Scientist: The target is a sugar O-acetyltransferase from Micrococcales, possibly just one domain of it.

Target sequence: MDDNDVLDRCLAGGFVDFHHPSFRLVDQIVQDNAKILAELNTGYRSPAEIRTMLGEITGKRIPESASVALPFRSDFGRHITIGERAFVNADCFFVDLGGITIDDDALIAPRVTILSVNHDPDPIARRSVITAGVHIGRNAWIGAGATICPGVTVGENAVVGAGSVVTKDVAPNTVVGGIPAKHLRDL

Starting design, a 66-residue minibinder: GADPAALEMFEMMVSRFLEIFPTEEAEEIAKSLLERHEAADTEAEEQAIINELFAEGAQMIAEEMS

Co-folded model of the target and the binder:
Amino acid sequence: MDDNDVLDRCLAGGFVDFHHPSFRLVDQIVQDNAKILAELNTGYRSPAEIRTMLGEITGKRIPESASVALPFRSDFGRHITIGERAFVNADCFFVDLGGITIDDDALIAPRVTILSVNHDPDPIARRSVITAGVHIGRNAWIGAGATICPGVTVGENAVVGAGSVVTKDVAPNTVVGGIPAKHLRDL
Amino acid sequence: GADPAALEMFEMMVSRFLEIFPTEEAEEIAKSLLERHEAADTEAEEQAIINELFAEGAQMIAEEMS
């Protein structure tokens, strides 16, 4: 089996067997990412240096118009996409094996956690992963300390209140908040 | 002040804040933060002001929830 096949399956979503031999590629990428992150988050980094090192973490060009404040954390790294003029504030943590897209103009407040991986609730299958990508829509605003759960799409222009746990898609042009997040008002 | 790219980014953030909170209180906050950001001498000062904007947004949403 091609090593890239396991990565494609993680991005496609669903169950991925922890015992599959190609999962060693995932572990290696996690280890490589941890080394880069340790360096990134130590000492001062200019905005340009941050974008260069995030380019190494993600394997993608980080737009010059995007801004990411440190510390920045991810477990996998390779499945993060950051759009034009996006802003990711300090202390965010991305669990990105299943894919995380931060679309253009999105504003991500401090200490936001975005999760694209869960584990099977069945104890027998618990160690395997269930992936579901997350998409933060254009111009969305994610409040400080919010948690975005696997598989969620936050719609264009939507606002997630601070500290919320978002378990379902957020409609475009709405404000949601709470644990679990619920509709507060339309914009 | 800040370099032009940093100011442009912060102005976009403030514009978004005012779209979400179209009130006189939010306008007064936005004016103060813009003036302080433009006058800021360091990246740390700029970041602190950005964090104040996010904190104001967090407070306003929390009040809507109460």

How does the binder sit?

Colleague: All the structures and outcomes here come from prediction, not experiment. The binder lays helices 1 and 3 against a surface made mostly of loops. Its M9, M13 and I50 pack on target F87, its R16, F17, I20 and L53 on target W141, and its F54 on both rings. Binder R16 also hydrogen-bonds to the target backbone. Along helix 3, E43 hydrogen-bonds to target Y44, Q47 and N51 do so to target N89, and E64 forms a salt bridge with target R185.

Scientist: I need a binder at least as good as the start. Does E43L+E64Y clear that bar?

Colleague: No, it is predicted to fall far short, and the variant has no reliable pose. Leucine cannot make the hydrogen bond to target Y44, and tyrosine lacks the charge to pair with target R185. Either loss could be responsible.

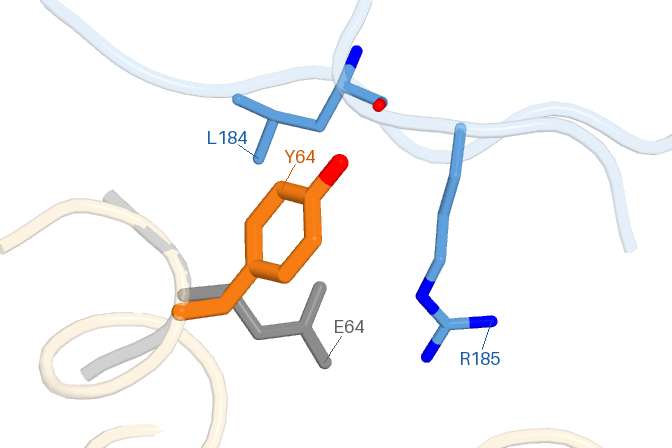
E64Y near target L184 and R185, overlaid on the earlier pose, with the old side chain gray, the new one orange and target residues blue. In every panel, a dashed line is a polar contact in that particular model; only those that persist from model to model count as bonds in the text.

Scientist: Should I prioritize E43Q+E64I+M65R when choosing what to make?

Colleague: No, predicted binding falls sharply, and the binder's placement is uncertain. Glutamine keeps E43's shape without its charge, and isoleucine removes the salt bridge. Arginine adds a positive charge where M65 packs on target G177 and L184. The three effects can't be separated.

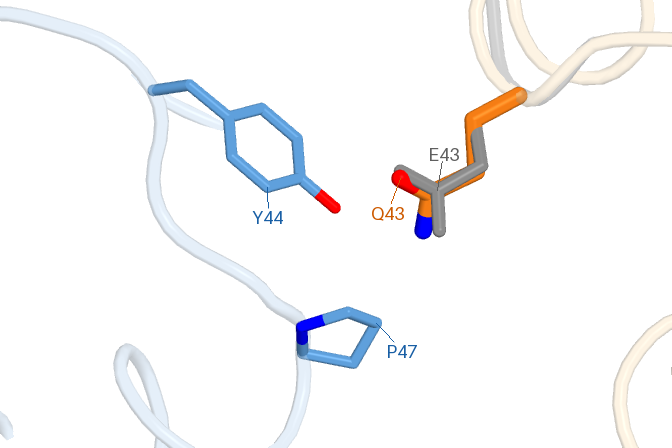
E43Q beside target Y44 and P47, overlaid on the earlier pose.

Scientist: Is binding impaired by M9L?

Colleague: Not at all, predicted binding is enhanced, and this variant becomes the current lead. In helix 1, M9 packs on target R85 and F87, whereas leucine only grazes S67 and F87. Binder M12 also shifts from target L107 to R85. Those contacts don't explain the gain, though leucine's lower flexibility and good fit to a helix may help.

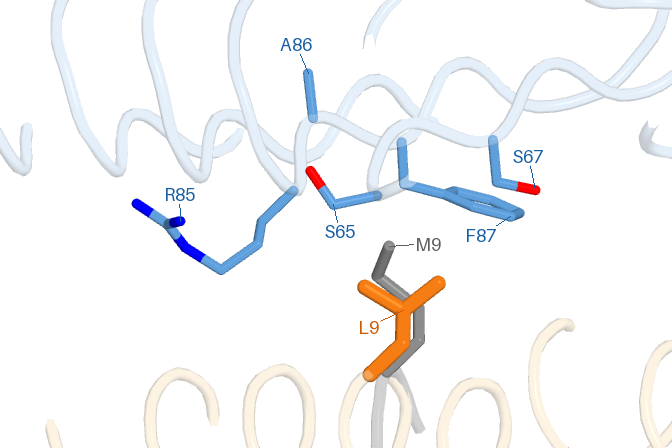
M9L with target S65, S67, R85, A86 and F87.

Scientist: True or false: I20V+A58L would cost the current lead some binding.

Colleague: True, the predicted loss is large, with no trustworthy pose. Binder I20 packs on target W141 and V159, and valine is a carbon shorter. A58 just brushes target A162, and leucine needs much more room. A gap at one site or crowding at the other is plausible.

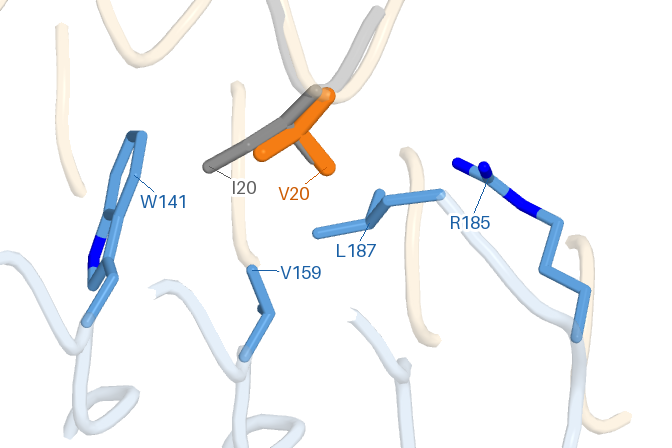
I20V with target W141, V159, R185 and L187.

Scientist: Is R16Q+E64D bad news for binding?

Colleague: Yes, very bad news in the prediction, which settles on no clear pose. Binder R16 lies against target L107 and W141 and hydrogen-bonds to the backbone of N139 and N157. Glutamine is shorter and has fewer donors. Aspartate keeps E64's charge but may not reach target R185. Either shortening could matter.

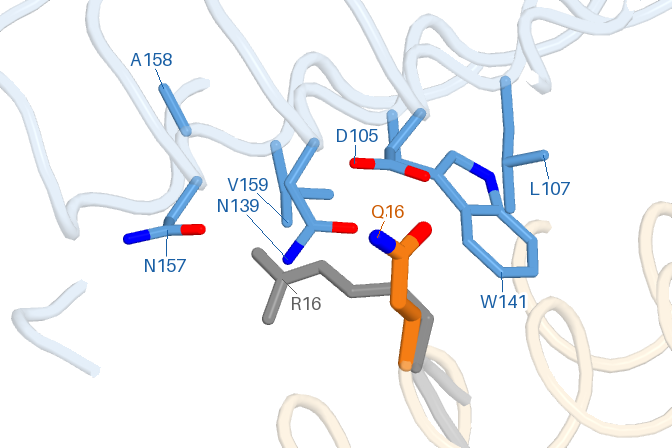
R16Q overlaid on the earlier pose, near target L107, N139, W141 and N157.

Scientist: Is binding better after E43K, or not?

Colleague: Not better. It is predicted to be far worse, with no dependable pose, and here one mutation is enough. Glutamate can accept a hydrogen bond from the hydroxyl of target Y44, while lysine only donates and reverses the charge. That suggests this end of helix 3 needs an acceptor, perhaps an acidic one.

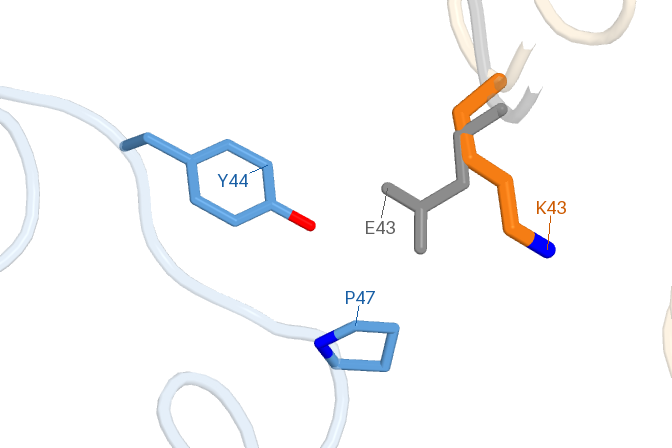
E43K beside target Y44 and P47.

Scientist: Does G57A+A58D at least match the current lead?

Colleague: Yes, it is predicted to surpass it, so both mutations carry forward alongside M9L. G57 has no lasting target contact, but alanine's methyl group packs on target W141 and probably steadies helix 3. Where A58 only brushes target A162, aspartate packs on it and hydrogen-bonds to the backbone of A144. Binder I61 also gains contact with target V175. An exposed loop backbone can suit a short polar side chain, though neither mutation can take the credit alone.

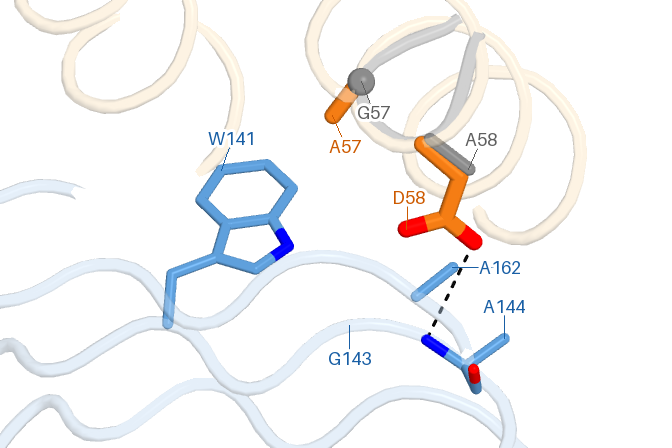
G57A and A58D with target W141, G143, A144 and A162.

Scientist: Does F54H deserve priority?

Colleague: No, computed binding drops steeply. In the middle of helix 3, F54 packs on target F87, L107, I108, A109 and W141. Histidine keeps A109 and W141, touches P110 and hydrogen-bonds to N89, but loses the other three. Binder I20 also picks up target L187. The new contacts apparently can't repay the loss of a larger, nonpolar ring in this hydrophobic patch.

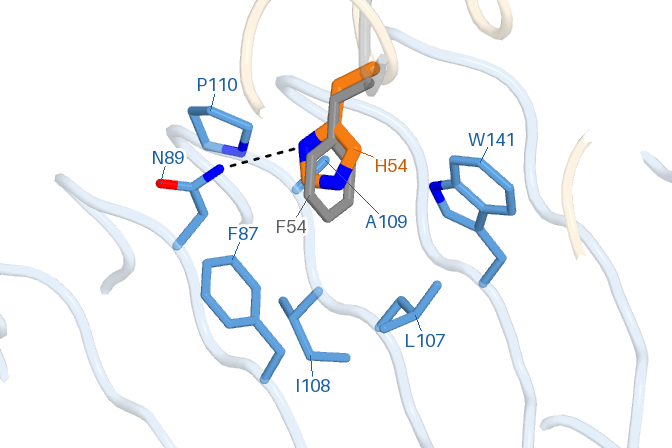
F54H among target F87, N89, L107, A109, P110 and W141.

Scientist: Does A39Q+E46Y+Q47M impair binding?

Colleague: No, predicted binding is roughly preserved, and the current lead stays. Binder positions 39 and 46 make no sustained target contact before or after. Methionine trades Q47's hydrogen bond to target N89 for packing on F87, while binder F54 loses contact with target L107 and I108. The gains and losses may simply cancel.

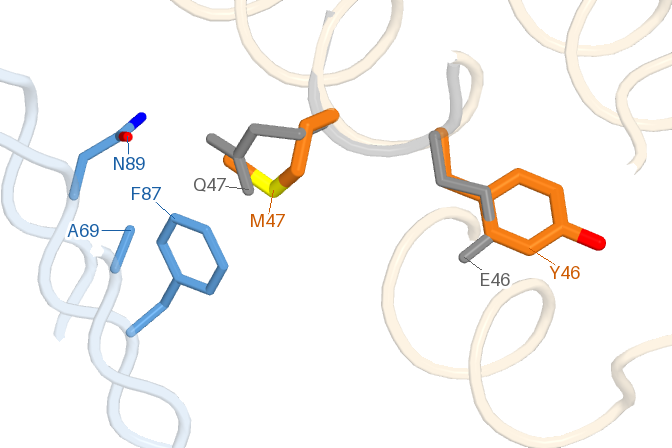
Q47M and E46Y, with target A69, F87 and N89.

Scientist: True or false: L9M+I50F would weaken binding.

Colleague: True, it is modelled as much weaker. In the current lead, binder L9 and I50 both pack on target F87. The restored methionine only skims S65 and S67, while phenylalanine stays on F87. Binder I20 gains target L187, but M13 loses F87, F54 loses I108, and D58 loses its hydrogen bond to A144. The bulkier ring may disturb how the binder sits, but undoing the helpful M9L may contribute too.

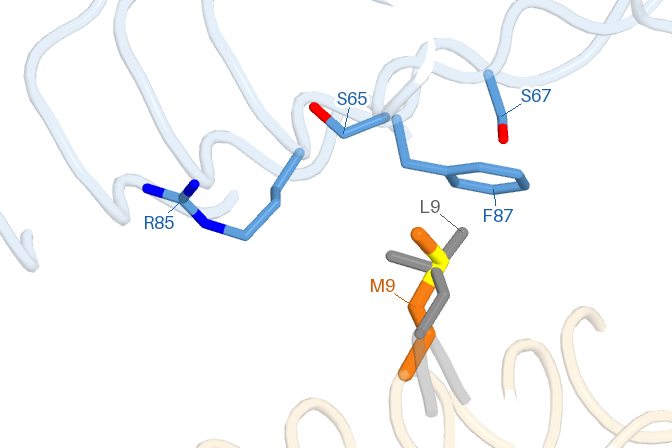
L9M with target S65, S67, R85 and F87.

Scientist: Is E64R bad news for the binder?

Colleague: Yes, predicted binding is far worse. Arginine still packs on target R185, but the salt bridge gives way to two positive charges close together, and binder I61 loses target V175. Repulsion is the likely cause. Since the earlier variant containing aspartate also fares badly, reach may matter as well as charge.

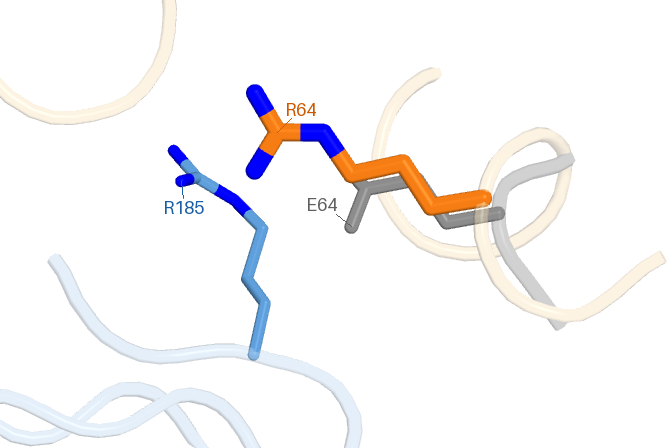
E64R next to target R185.

Scientist: Is binding better after F17N+E43G?

Colleague: No, it is expected to be much worse, and no convincing pose emerges. Asparagine replaces the ring that packs on target W141 with a small polar group. Glycine removes the side chain that bonds to target Y44 and may loosen helix 3. Given the result for E43K, I can't pin this on F17N.

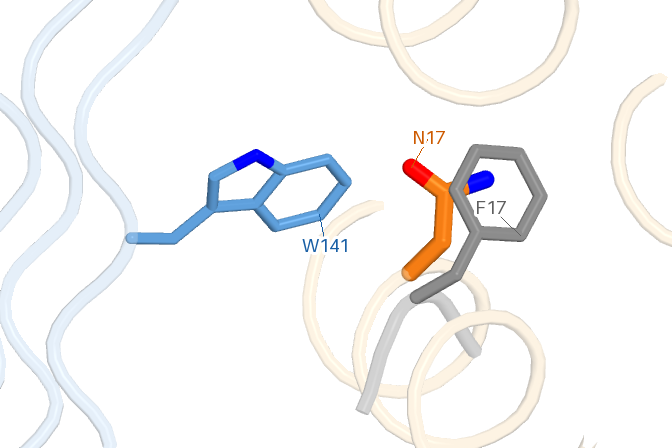
F17N beside target W141.

Scientist: Does M13R+I20V+E43Q hold up against the current lead?

Colleague: No, it falls well short in the prediction, and its pose is unresolved. Arginine brings a charge to where M13 packs on target F87 and L107, which is probably costly. Valine trims the side chain facing W141 and V159, and glutamine neutralizes the partner of Y44. Those two also appear in earlier poor variants, but never alone.

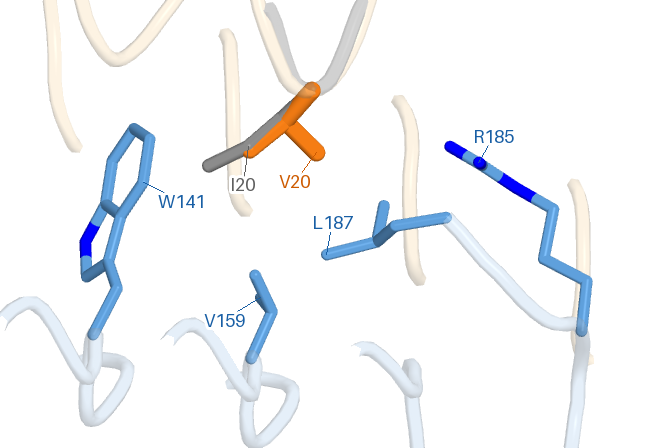
I20V with target W141, V159, R185 and L187.

Scientist: Should I put F17Y+F54R high on my list?

Colleague: No, predicted binding falls a long way, leaving no credible pose. Tyrosine keeps the ring that meets target W141 but adds a hydroxyl. Arginine puts a charge into the nonpolar patch that F54 fills. F54H makes me suspect position 54, though F17Y is untested by itself.

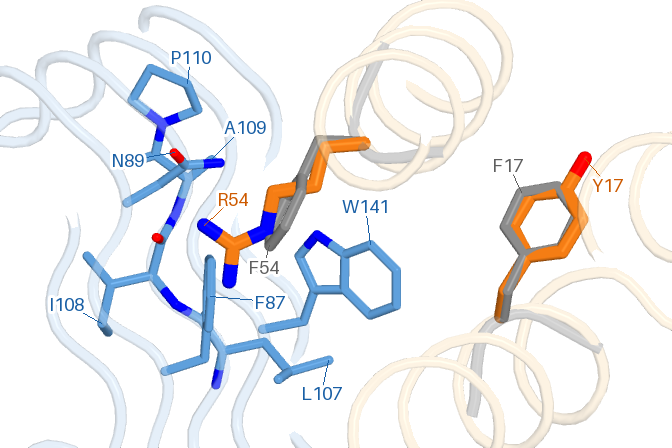
F54R and F17Y overlaid on the earlier pose, with target F87, L107, A109 and W141.

Scientist: Is binding impaired by A5K?

Colleague: No, it is predicted to stay about the same, so the current lead stands. Neither alanine nor lysine makes a persistent target contact from this spot early in helix 1, which probably explains why the added charge is tolerated.

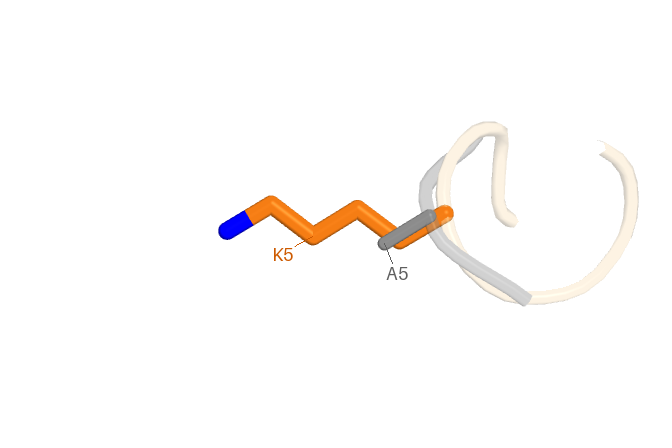
A5K, with no target residue near enough to be drawn.

Scientist: True or false: M12N+H37F+Q47M would cost some binding.

Colleague: False, it gains predicted binding and becomes the current lead. Asparagine gives up M12's packing on target R85, and position 37 in helix 2 stays off the target. M47 again swaps the N89 hydrogen bond for packing on F87. Binder R16 loses target L107, and F54 loses I108. These contacts don't account for the gain, and Q47M also appears in a neutral variant, so the credit belongs to the combination.

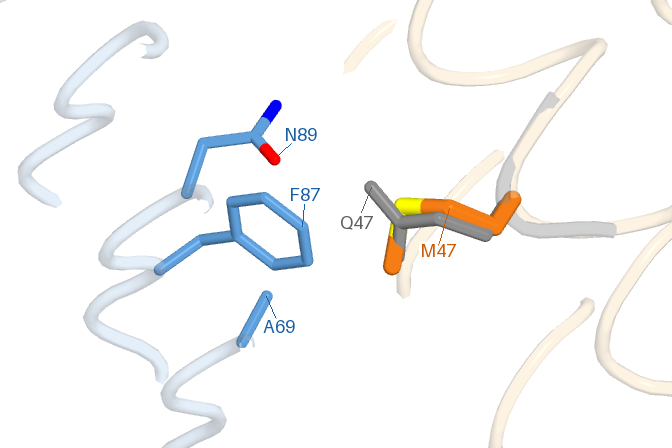
Q47M with target A69, F87 and N89.

Scientist: Which design comes out best overall?

Colleague: That one, which carries M9L+M12N+H37F+Q47M+G57A+A58D. It is predicted to bind far better than the start, and its interface is modelled with confidence.

Final design: GADPAALELFENMVSRFLEIFPTEEAEEIAKSLLERFEAADTEAEEMAIINELFAEADQMIAEEMS

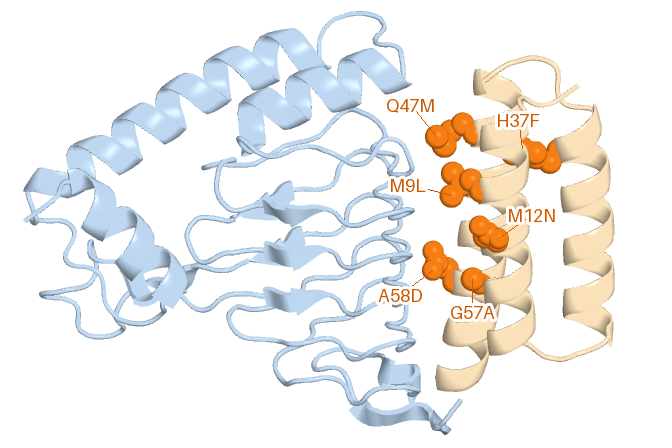
The final complex, with the target pale blue, the binder pale orange and side chains that differ from the start as orange spheres.

Scientist: So what does this target want from a binder?

Colleague: The predictions favor nonpolar cover over target F87 and W141. Binder L9, M13, M47 and I50 meet the first, F17, I20, L53 and A57 meet the second, and F54 spans both. Farther along helix 3, I61 and M65 pack on target V175 and L184, respectively.

Around that core, they favor glutamate at binder positions 43 and 64, facing target Y44 and R185. The best design also keeps N51 bonded to target N89, and reaches the target backbone with the long donor R16 and the short acceptor D58.

The clearest evidence, from single mutations, favors leucine over methionine at 9 and argues against histidine at 54 or a positive charge at 43 or 64. More tentatively, since these come from combined mutations, the predictions discourage charge at 13 or 54, shorter side chains at 16, 17 or 20, and extra bulk at 50 or 58. Positions away from the target, such as 5, 39 and 46, appear to leave more freedom.